# A minibinder for an HTH dtxR-type domain-containing protein

The target was an HTH dtxR-type domain-containing protein from the Cyanobacteriota/Melainabacteria group.

Target sequence: MTNKPTSQQENYLEVISLLEKKHGHAHIKEIAKQRGIRMPSVSEALSKLKDLKFVTYEPYGTVTLTRRGRTIANKVLQRHLVLAEFLHRILGVSKKIAEDDACKIEHLINAETFTKLVTFVDSYKK

Starting binder: NDAFSRYLRKMRRNNAKLDRGLEAVRRSRSRSGAEIEAAIDRVLDEWIKEMDEIFKELFKAQD

Predicted structure:
Amino acid sequence: MTNKPTSQQENYLEVISLLEKKHGHAHIKEIAKQRGIRMPSVSEALSKLKDLKFVTYEPYGTVTLTRRGRTIANKVLQRHLVLAEFLHRILGVSKKIAEDDACKIEHLINAETFTKLVTFVDSYKK
Amino acid sequence: NDAFSRYLRKMRRNNAKLDRGLEAVRRSRSRSGAEIEAAIDRVLDEWIKEMDEIFKELFKAQD
Repeated sequence: MTNKPTSQQENYLEVISLLEKKHGHAHIKEIAKQRGIRMPSVSEALSKLKDLKFVTYEPYGTVTLTRRGRTIANKVLQRHLVLAEFLHRILGVSKKIAEDDACKIEHLINAETFTKLVTFVDSYKK
Repeated sequence: NDAFSRYLRKMRRNNAKLDRGLEAVRRSRSRSGAEIEAAIDRVLDEWIKEMDEIFKELFKAQD
């Protein structure tokens, strides 16, 4: 029960990571646009993430992930990619629904379940 | 499909390396909490760097 972020906080970290990969930086305005919410709400969420040591503020309204934030974001992204692949390719769920469901499940799945899922997806390829 | 298979293999290998690195830190008797934290940080930095490369390869192959 130590410093585990909420699902919503994980989503913020994932979005920041993807914006960094896409643009080389993550601006507060871009986060707000991506989430479809107002900037004051984003600022409040980022302040909490900063207090938890998951992000830092940089000049010109840029947000940067700390090492701990990047660790969480990378783990969430791994879960997303494997879940979406399983749902779409193996179960035959449409791509849009598979992505939507992966986004919901990725924050909740336990490590044991995910590890076994990875093994199954890897062996099923044939 | 081949790209995702390569992603899975590399992801699994990198995750196993992270687990082994963290376990090695746990077994070593560092003299201070700061030394332990620094060792963990190095293991995480290596994992993050390699994970970023693996993601980049997957994204490139899917475009």

All structures and changes in binding described here were predicted by computer rather than measured.

## Helix 1 near target Val82, helix 2 near target Arg67

Bearing Phe4Leu and Ser5Ala, the binder was predicted to bind far less strongly than the starting design. Its Phe4 had rested against target Leu81, Val82 and Glu85, whereas leucine reached only Glu85. Position 5 made little contact either way, and binder Arg12 lost its hydrogen bond to target Thr119. Reduced hydrophobic coverage was a plausible cause, though neither substitution was tested alone.

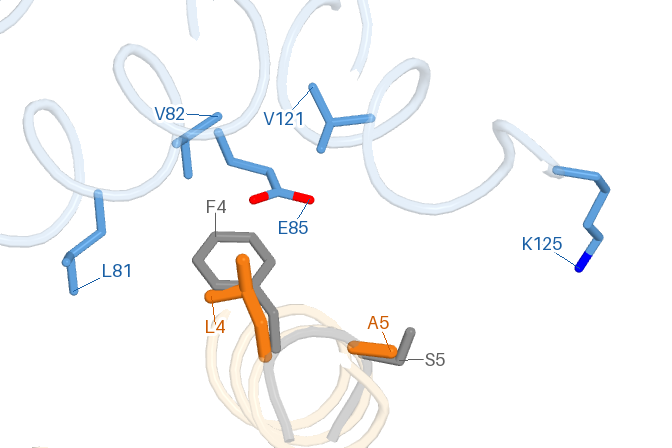
Phe4Leu and Ser5Ala, with old side chains gray, new ones orange, and target residues including Leu81, Val82 and Glu85 blue. The close-ups each come from a single predicted structure, whose polar contacts are dashed; a bond that most other predictions lack is treated as absent in the text.

With Asp41Ser and Leu58Val, predicted binding was essentially unaffected, and the starting design remained the current lead. Serine replaced the salt bridge to target Arg67 with a hydrogen bond, while valine still met target Leu81. Keeping both partners may have made the smaller side chains tolerable.

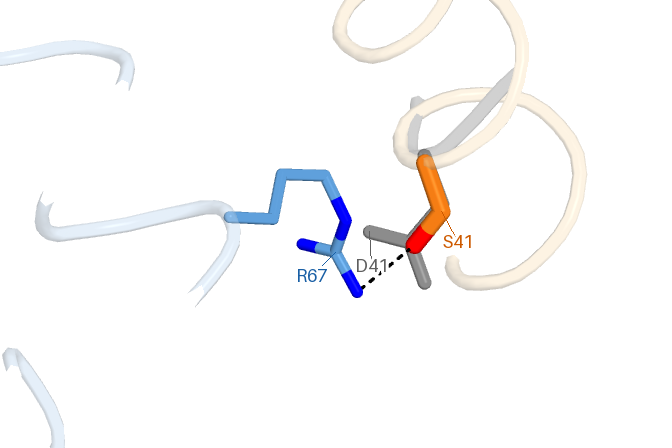
Asp41Ser beside target Arg67.

When Asp41Tyr, Asp45Tyr and Met51Trp went into the binder, predicted affinity fell sharply. Both aspartates had formed salt bridges with target Arg67, and the methionine had lain against target Gln78. The variant could not be placed reliably, so blaming lost charge or added bulk would be a guess.

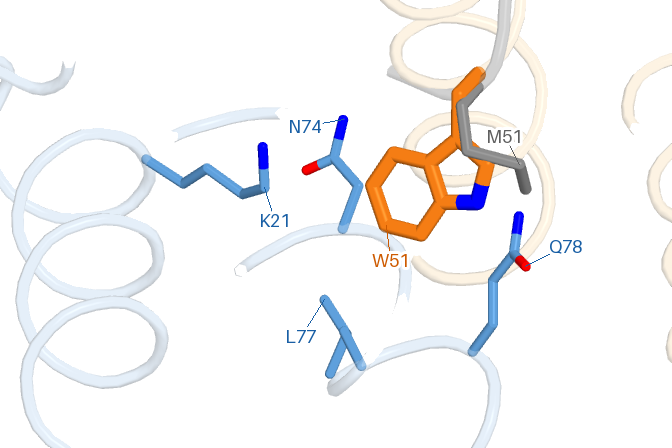
Met51Trp near target Asn74, Leu77 and Gln78.

Modelled binding with Leu8Trp and Asp41Tyr worsened. Binder Leu8 had sat against target Val121 and Asp122. Tryptophan reached target Gln78, Val82 and Val118 and hydrogen-bonded to Asp122, but neighbouring contacts shifted, with binder Met11 and Arg12 both leaving target Val118. Tyrosine met target Arg67 without a salt bridge. Either crowding or the missing charge could have outweighed the gains.

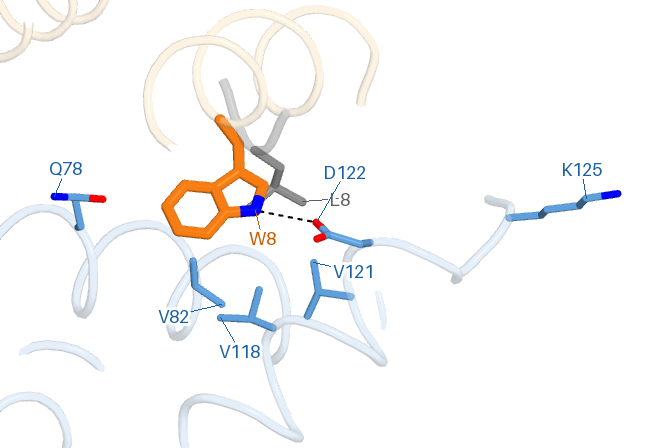
Leu8Trp among target Gln78, Val82, Val118 and Asp122.

Predicted binding by the Leu8Phe, Asp52Glu and Leu58Gln variant trailed that of the current lead. Phenylalanine added target Val82 and Val118 to the leucine's contacts. However, glutamate did not preserve the salt bridge to target Lys21 despite its matching charge, glutamine let go of target Leu81, and binder Arg12 lost its bond to target Thr119.

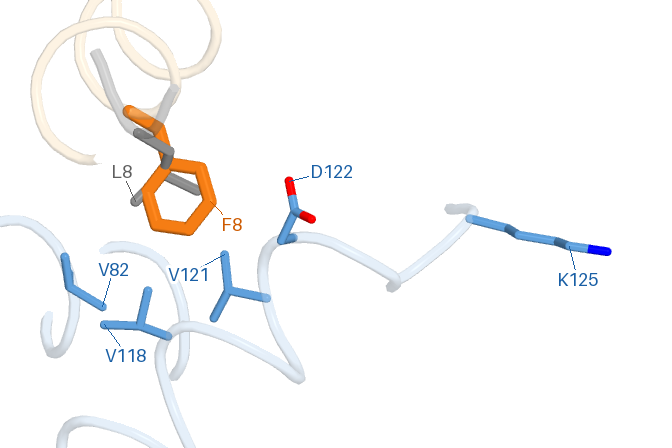
Leu8Phe with target Val82, Val118, Val121 and Asp122.

## The binder's aromatic residues and their neighbours

Carrying Tyr7Leu, Leu8Glu and Phe55Arg, the binder was expected to bind far less strongly. The original residues had covered a largely nonpolar surface that included target Leu77, Leu81 and Val121. Charged side chains may have suited it poorly, but no dependable structure emerged to show this.

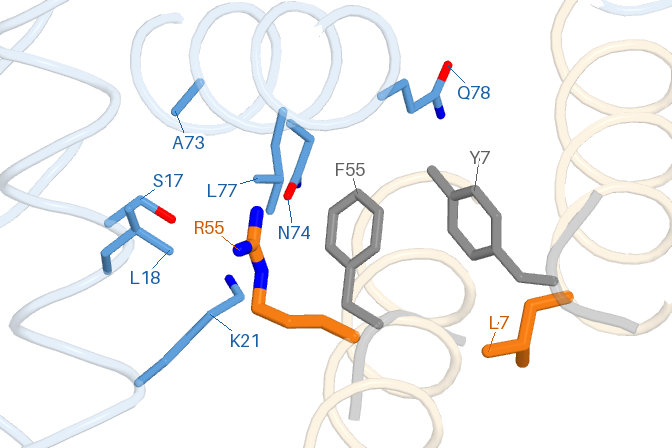
Phe55Arg and Tyr7Leu, laid onto the earlier design's pose, near target Lys21, Leu77 and Gln78.

In the case of Tyr7Glu and Asp45Leu, computed binding suffered. Glutamate gave up the tyrosine's contact with target Leu81, and leucine touched target Arg67 but could not pair with its charge. A new salt bridge from binder Arg9 to target Asp122 apparently did not compensate.

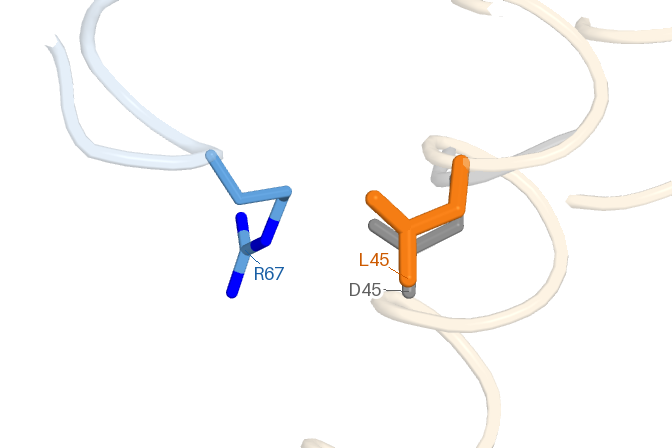
Asp45Leu beside target Arg67.

Once Phe4Leu and Phe55Leu were introduced, predicted affinity dropped steeply. Binder position 4 again lost target Leu81 and Val82, while position 55 kept target Leu77 but lost Lys21 and Leu81. Withdrawing two rings from the same target leucine probably cost more than a new salt bridge from binder Glu37 to target Arg68 returned.

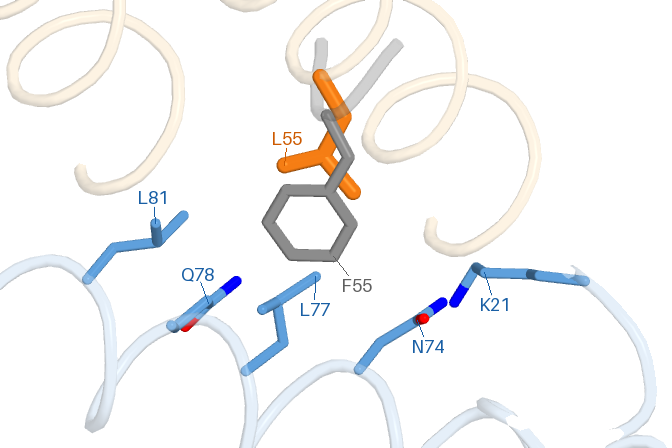
Phe55Leu with target Lys21, Leu77 and Leu81.

Binding with Tyr7Met, Leu8Ala and Trp47Lys was predicted to worsen greatly. The tyrosine had contacted target Leu81, the leucine target Val121 and Asp122, and the tryptophan target Thr71, Asn74 and Lys75. Too much nonpolar surface may have been removed, although the new complex was too uncertain to interpret.

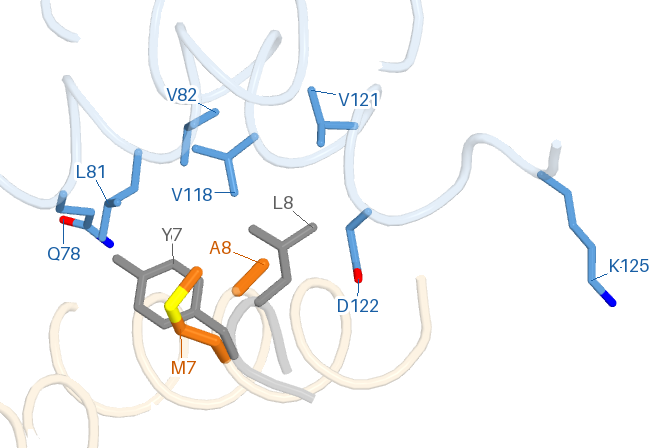
Leu8Ala and Tyr7Met near target Leu81, Val121 and Asp122.

## Along target Asn74, Gln78 and Leu81

Predicted binding by the Ile40Glu and Met51Ser variant surpassed that of the starting design, making it the current lead. Position 40 had no lasting contact before or after. Serine lay against target Asn74, where methionine had met Gln78. Binder Asp52 gained a hydrogen bond to target Asn74, and a backbone hydrogen bond linked binder Asp41 with target Arg67, suggesting that helix 2 had settled more favourably.

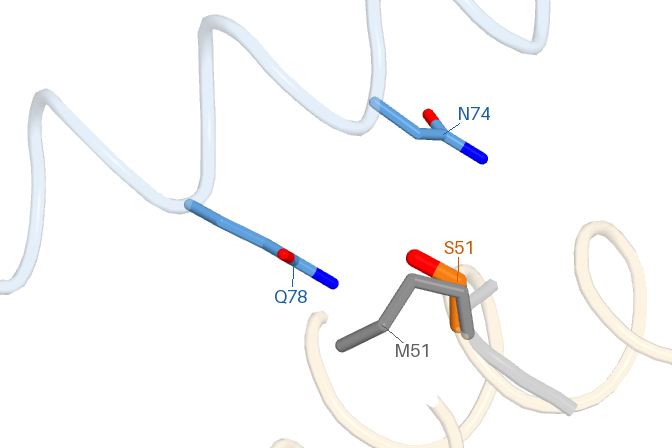
Met51Ser with target Asn74 and Gln78.

Bearing Ser5Arg, Tyr7Trp and Phe55Asn as well, the binder was predicted to bind more strongly, and all three were carried forward. Where serine had lacked a stable partner, arginine hydrogen-bonded to the backbone of target Asp122 and Tyr124. The broader tryptophan ring kept target Leu81 and added Gln78 and Val82.

Asparagine only grazed the target, giving up the phenylalanine's hold on target Leu18, Lys21, Leu77 and Leu81. Meanwhile, binder Phe59 reached target Leu81, and binder Glu40 formed a salt bridge with target Arg68. Together these gains seemed to cover for the missing ring.

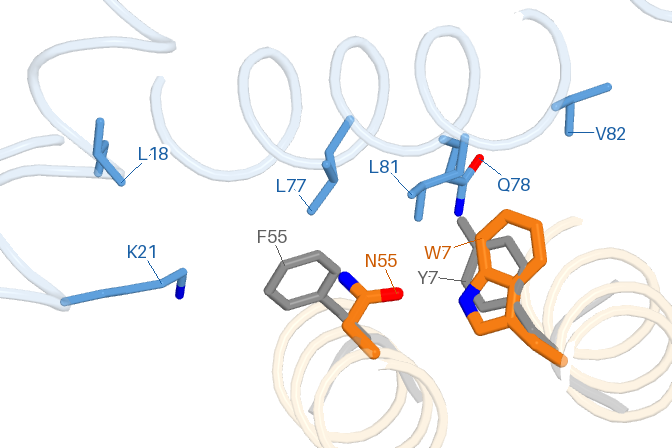
Phe55Asn and Tyr7Trp around target Leu77, Gln78, Leu81 and Val82.

With Trp47Phe and Ser51Gln, modelled binding improved, and this design became the current lead. The smaller ring retained target Thr71, Asn74 and Lys75. In the previous lead, serine had only skimmed target Asn74 and Gln78; the longer glutamine lay against both and hydrogen-bonded to Gln78. That amide pairing was a plausible contributor, though the substitutions were not separated.

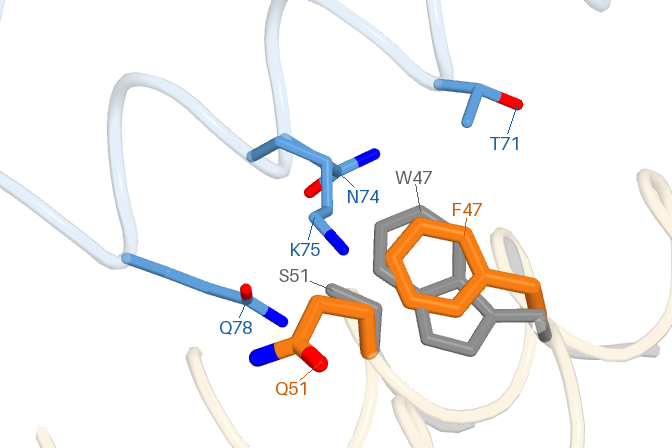
Trp47Phe and Ser51Gln facing target Thr71, Asn74, Lys75 and Gln78.

## The outer edges of the interface

When Asn1His and Phe59Met were put in, predicted affinity held about level, and neither was kept. Histidine hydrogen-bonded to target Arg89, which asparagine had scarcely reached, while methionine loosened the phenylalanine's contact with target Leu81. The effects may have cancelled.

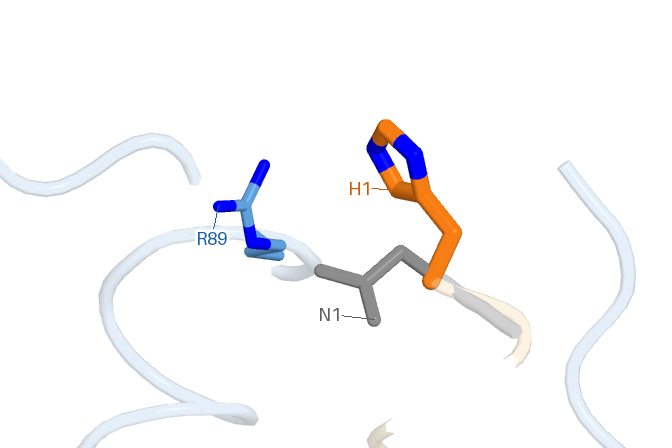
Asn1His beside target Arg89.

Computed binding with Leu44Ile and Leu58Ile worsened. Binder Leu44 had spanned target Arg67, Arg68 and Thr71, but isoleucine, which branches closer to the backbone, met only Arg67. Position 58 stayed marginal, and binder Phe59 moved from target Leu81 to Leu77. Shape appeared to matter even with size unchanged.

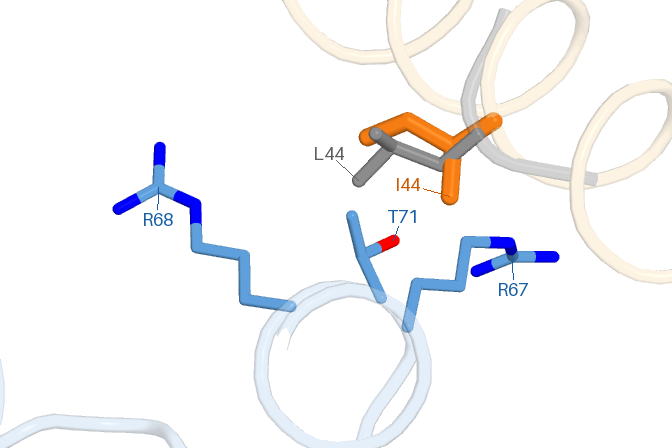
Leu44Ile with target Arg67, Arg68 and Thr71.

## Helix 1 and its polar partners

Binding by the Arg12Tyr, Asn15Arg and Ile48Leu variant was predicted to trail that of the current lead. Tyrosine kept target Val118 but lost the hydrogen bond to Thr119 and salt bridge to Asp122. The new arginine still bonded to target Gln78, yet brought positive charge close to target Lys75 and Arg79. Leucine preserved contact with target Arg67 and Arg70, so the charge changes were the likelier cause.

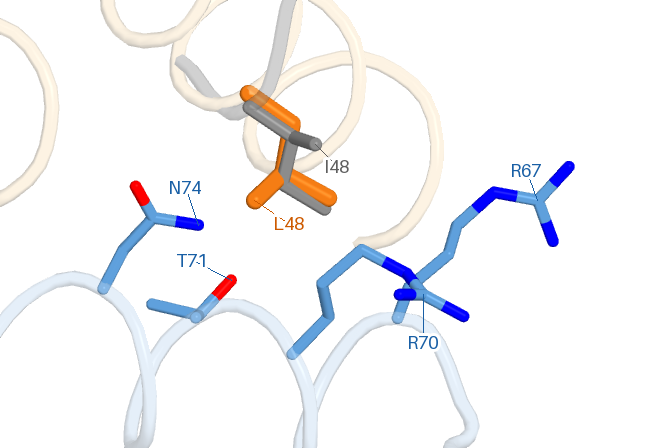
Ile48Leu near target Arg67 and Arg70.

Carrying Phe4Lys and Leu44Ser, the binder was expected to bind less strongly. Lysine formed a salt bridge with target Glu85 but abandoned Leu81 and Val82. Serine lost target Arg67 and Arg68 and hardly reached Thr71, and binder Glu40 lost its salt bridge to target Arg68. The new charge pair seemed a poor exchange for these contacts.

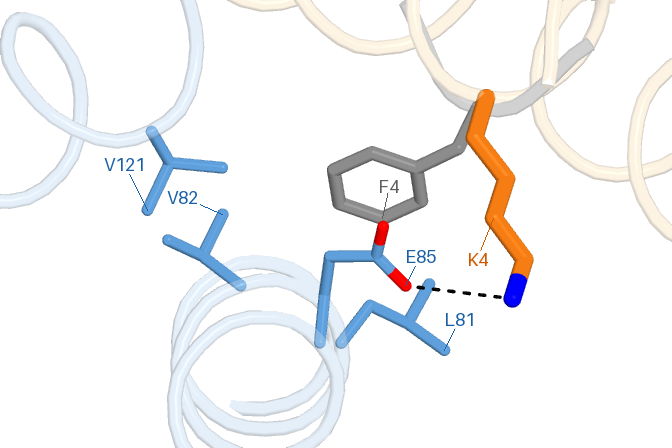
Phe4Lys with target Leu81, Val82 and Glu85.

As for Asn15Asp and Glu40Thr, predicted binding was little affected, and the current lead stood. Aspartate kept the hydrogen bond to target Gln78 and added a salt bridge to Lys75, while threonine gave up the one to target Arg68. The trade may have been roughly even.

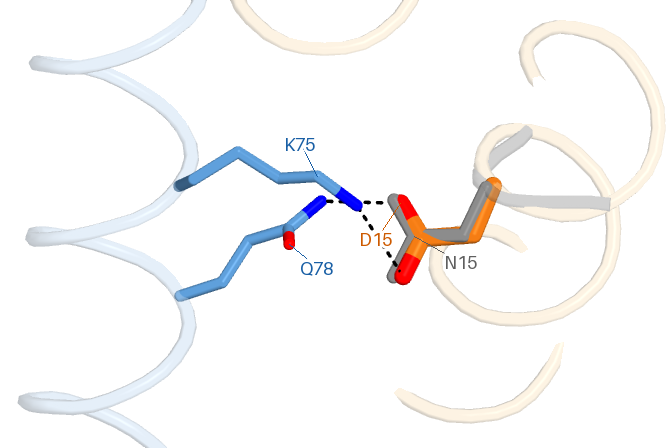
Asn15Asp beside target Lys75 and Gln78.

When Arg9Gln and Asn15Phe entered the binder, modelled affinity fell greatly. Glutamine could not maintain the arginine's salt bridge to target Asp122. Phenylalanine lay against target Lys75 and Gln78 without the asparagine's hydrogen bond, and binder Gln51 also lost its bond to target Gln78. Covering that amide while removing its partners was probably costly.

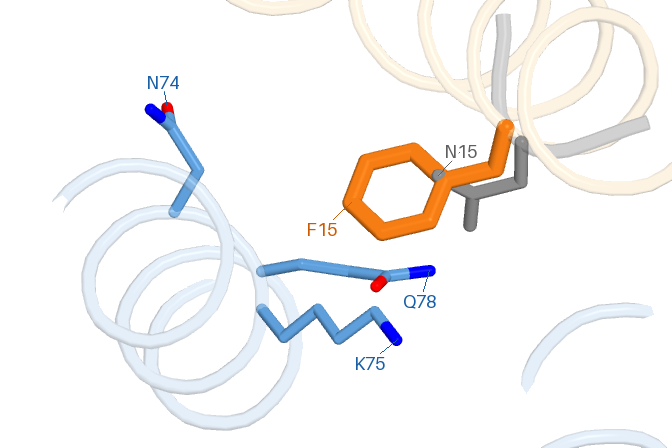
Asn15Phe near target Asn74, Lys75 and Gln78.

## The whole interface

The best design carried Ser5Arg, Tyr7Trp, Ile40Glu, Trp47Phe, Met51Gln and Phe55Asn. It was predicted to bind far better than the starting design, through a confidently modelled interface.

Final binder: NDAFRRWLRKMRRNNAKLDRGLEAVRRSRSRSGAEIEAAEDRVLDEFIKEQDEINKELFKAQD

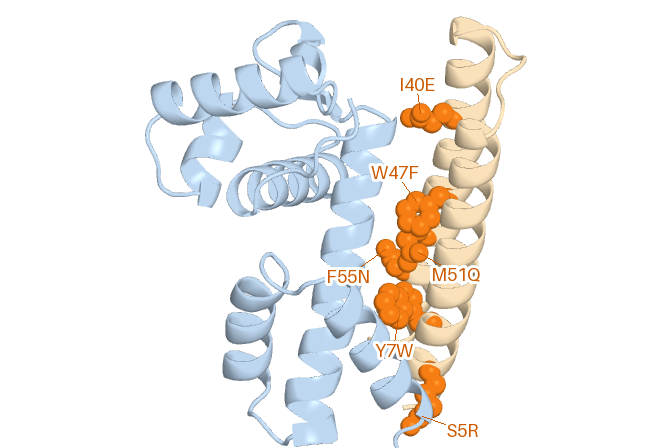
The final complex, with the target pale blue, the binder pale orange, and side chains that differ from the start as orange spheres.

On binder helix 1, the predictions favoured aromatic rings at positions 4 and 7 over target Leu81 and Val82, with the medium-sized nonpolar Leu8 and Met11 against target Val118. Arginines at binder positions 5, 9 and 12 suited the region around target Asp122. Target Gln78 was best served by hydrogen-bonding partners: asparagine or aspartate at binder position 15, and glutamine at 51.

On helix 2, they favoured acidic residues at positions 40, 41 and 45 facing target Arg67 and Arg68, although small polar replacements at 40 or 41 were tolerated in combination with other changes. Binder Leu44, Phe47, Ile48 and Phe59 supplied the packing, and the ring at 55 proved dispensable only alongside gains elsewhere.

Because substitutions always came in groups, preferences at single positions remained inferences. Overall, the predictions argued against uncovering target Leu81 and Val82, replacing binder Leu8 or Leu44, neutralising binder Asp45, bringing positive charge near target Lys75, and stripping polar partners from target Gln78 or Asp122.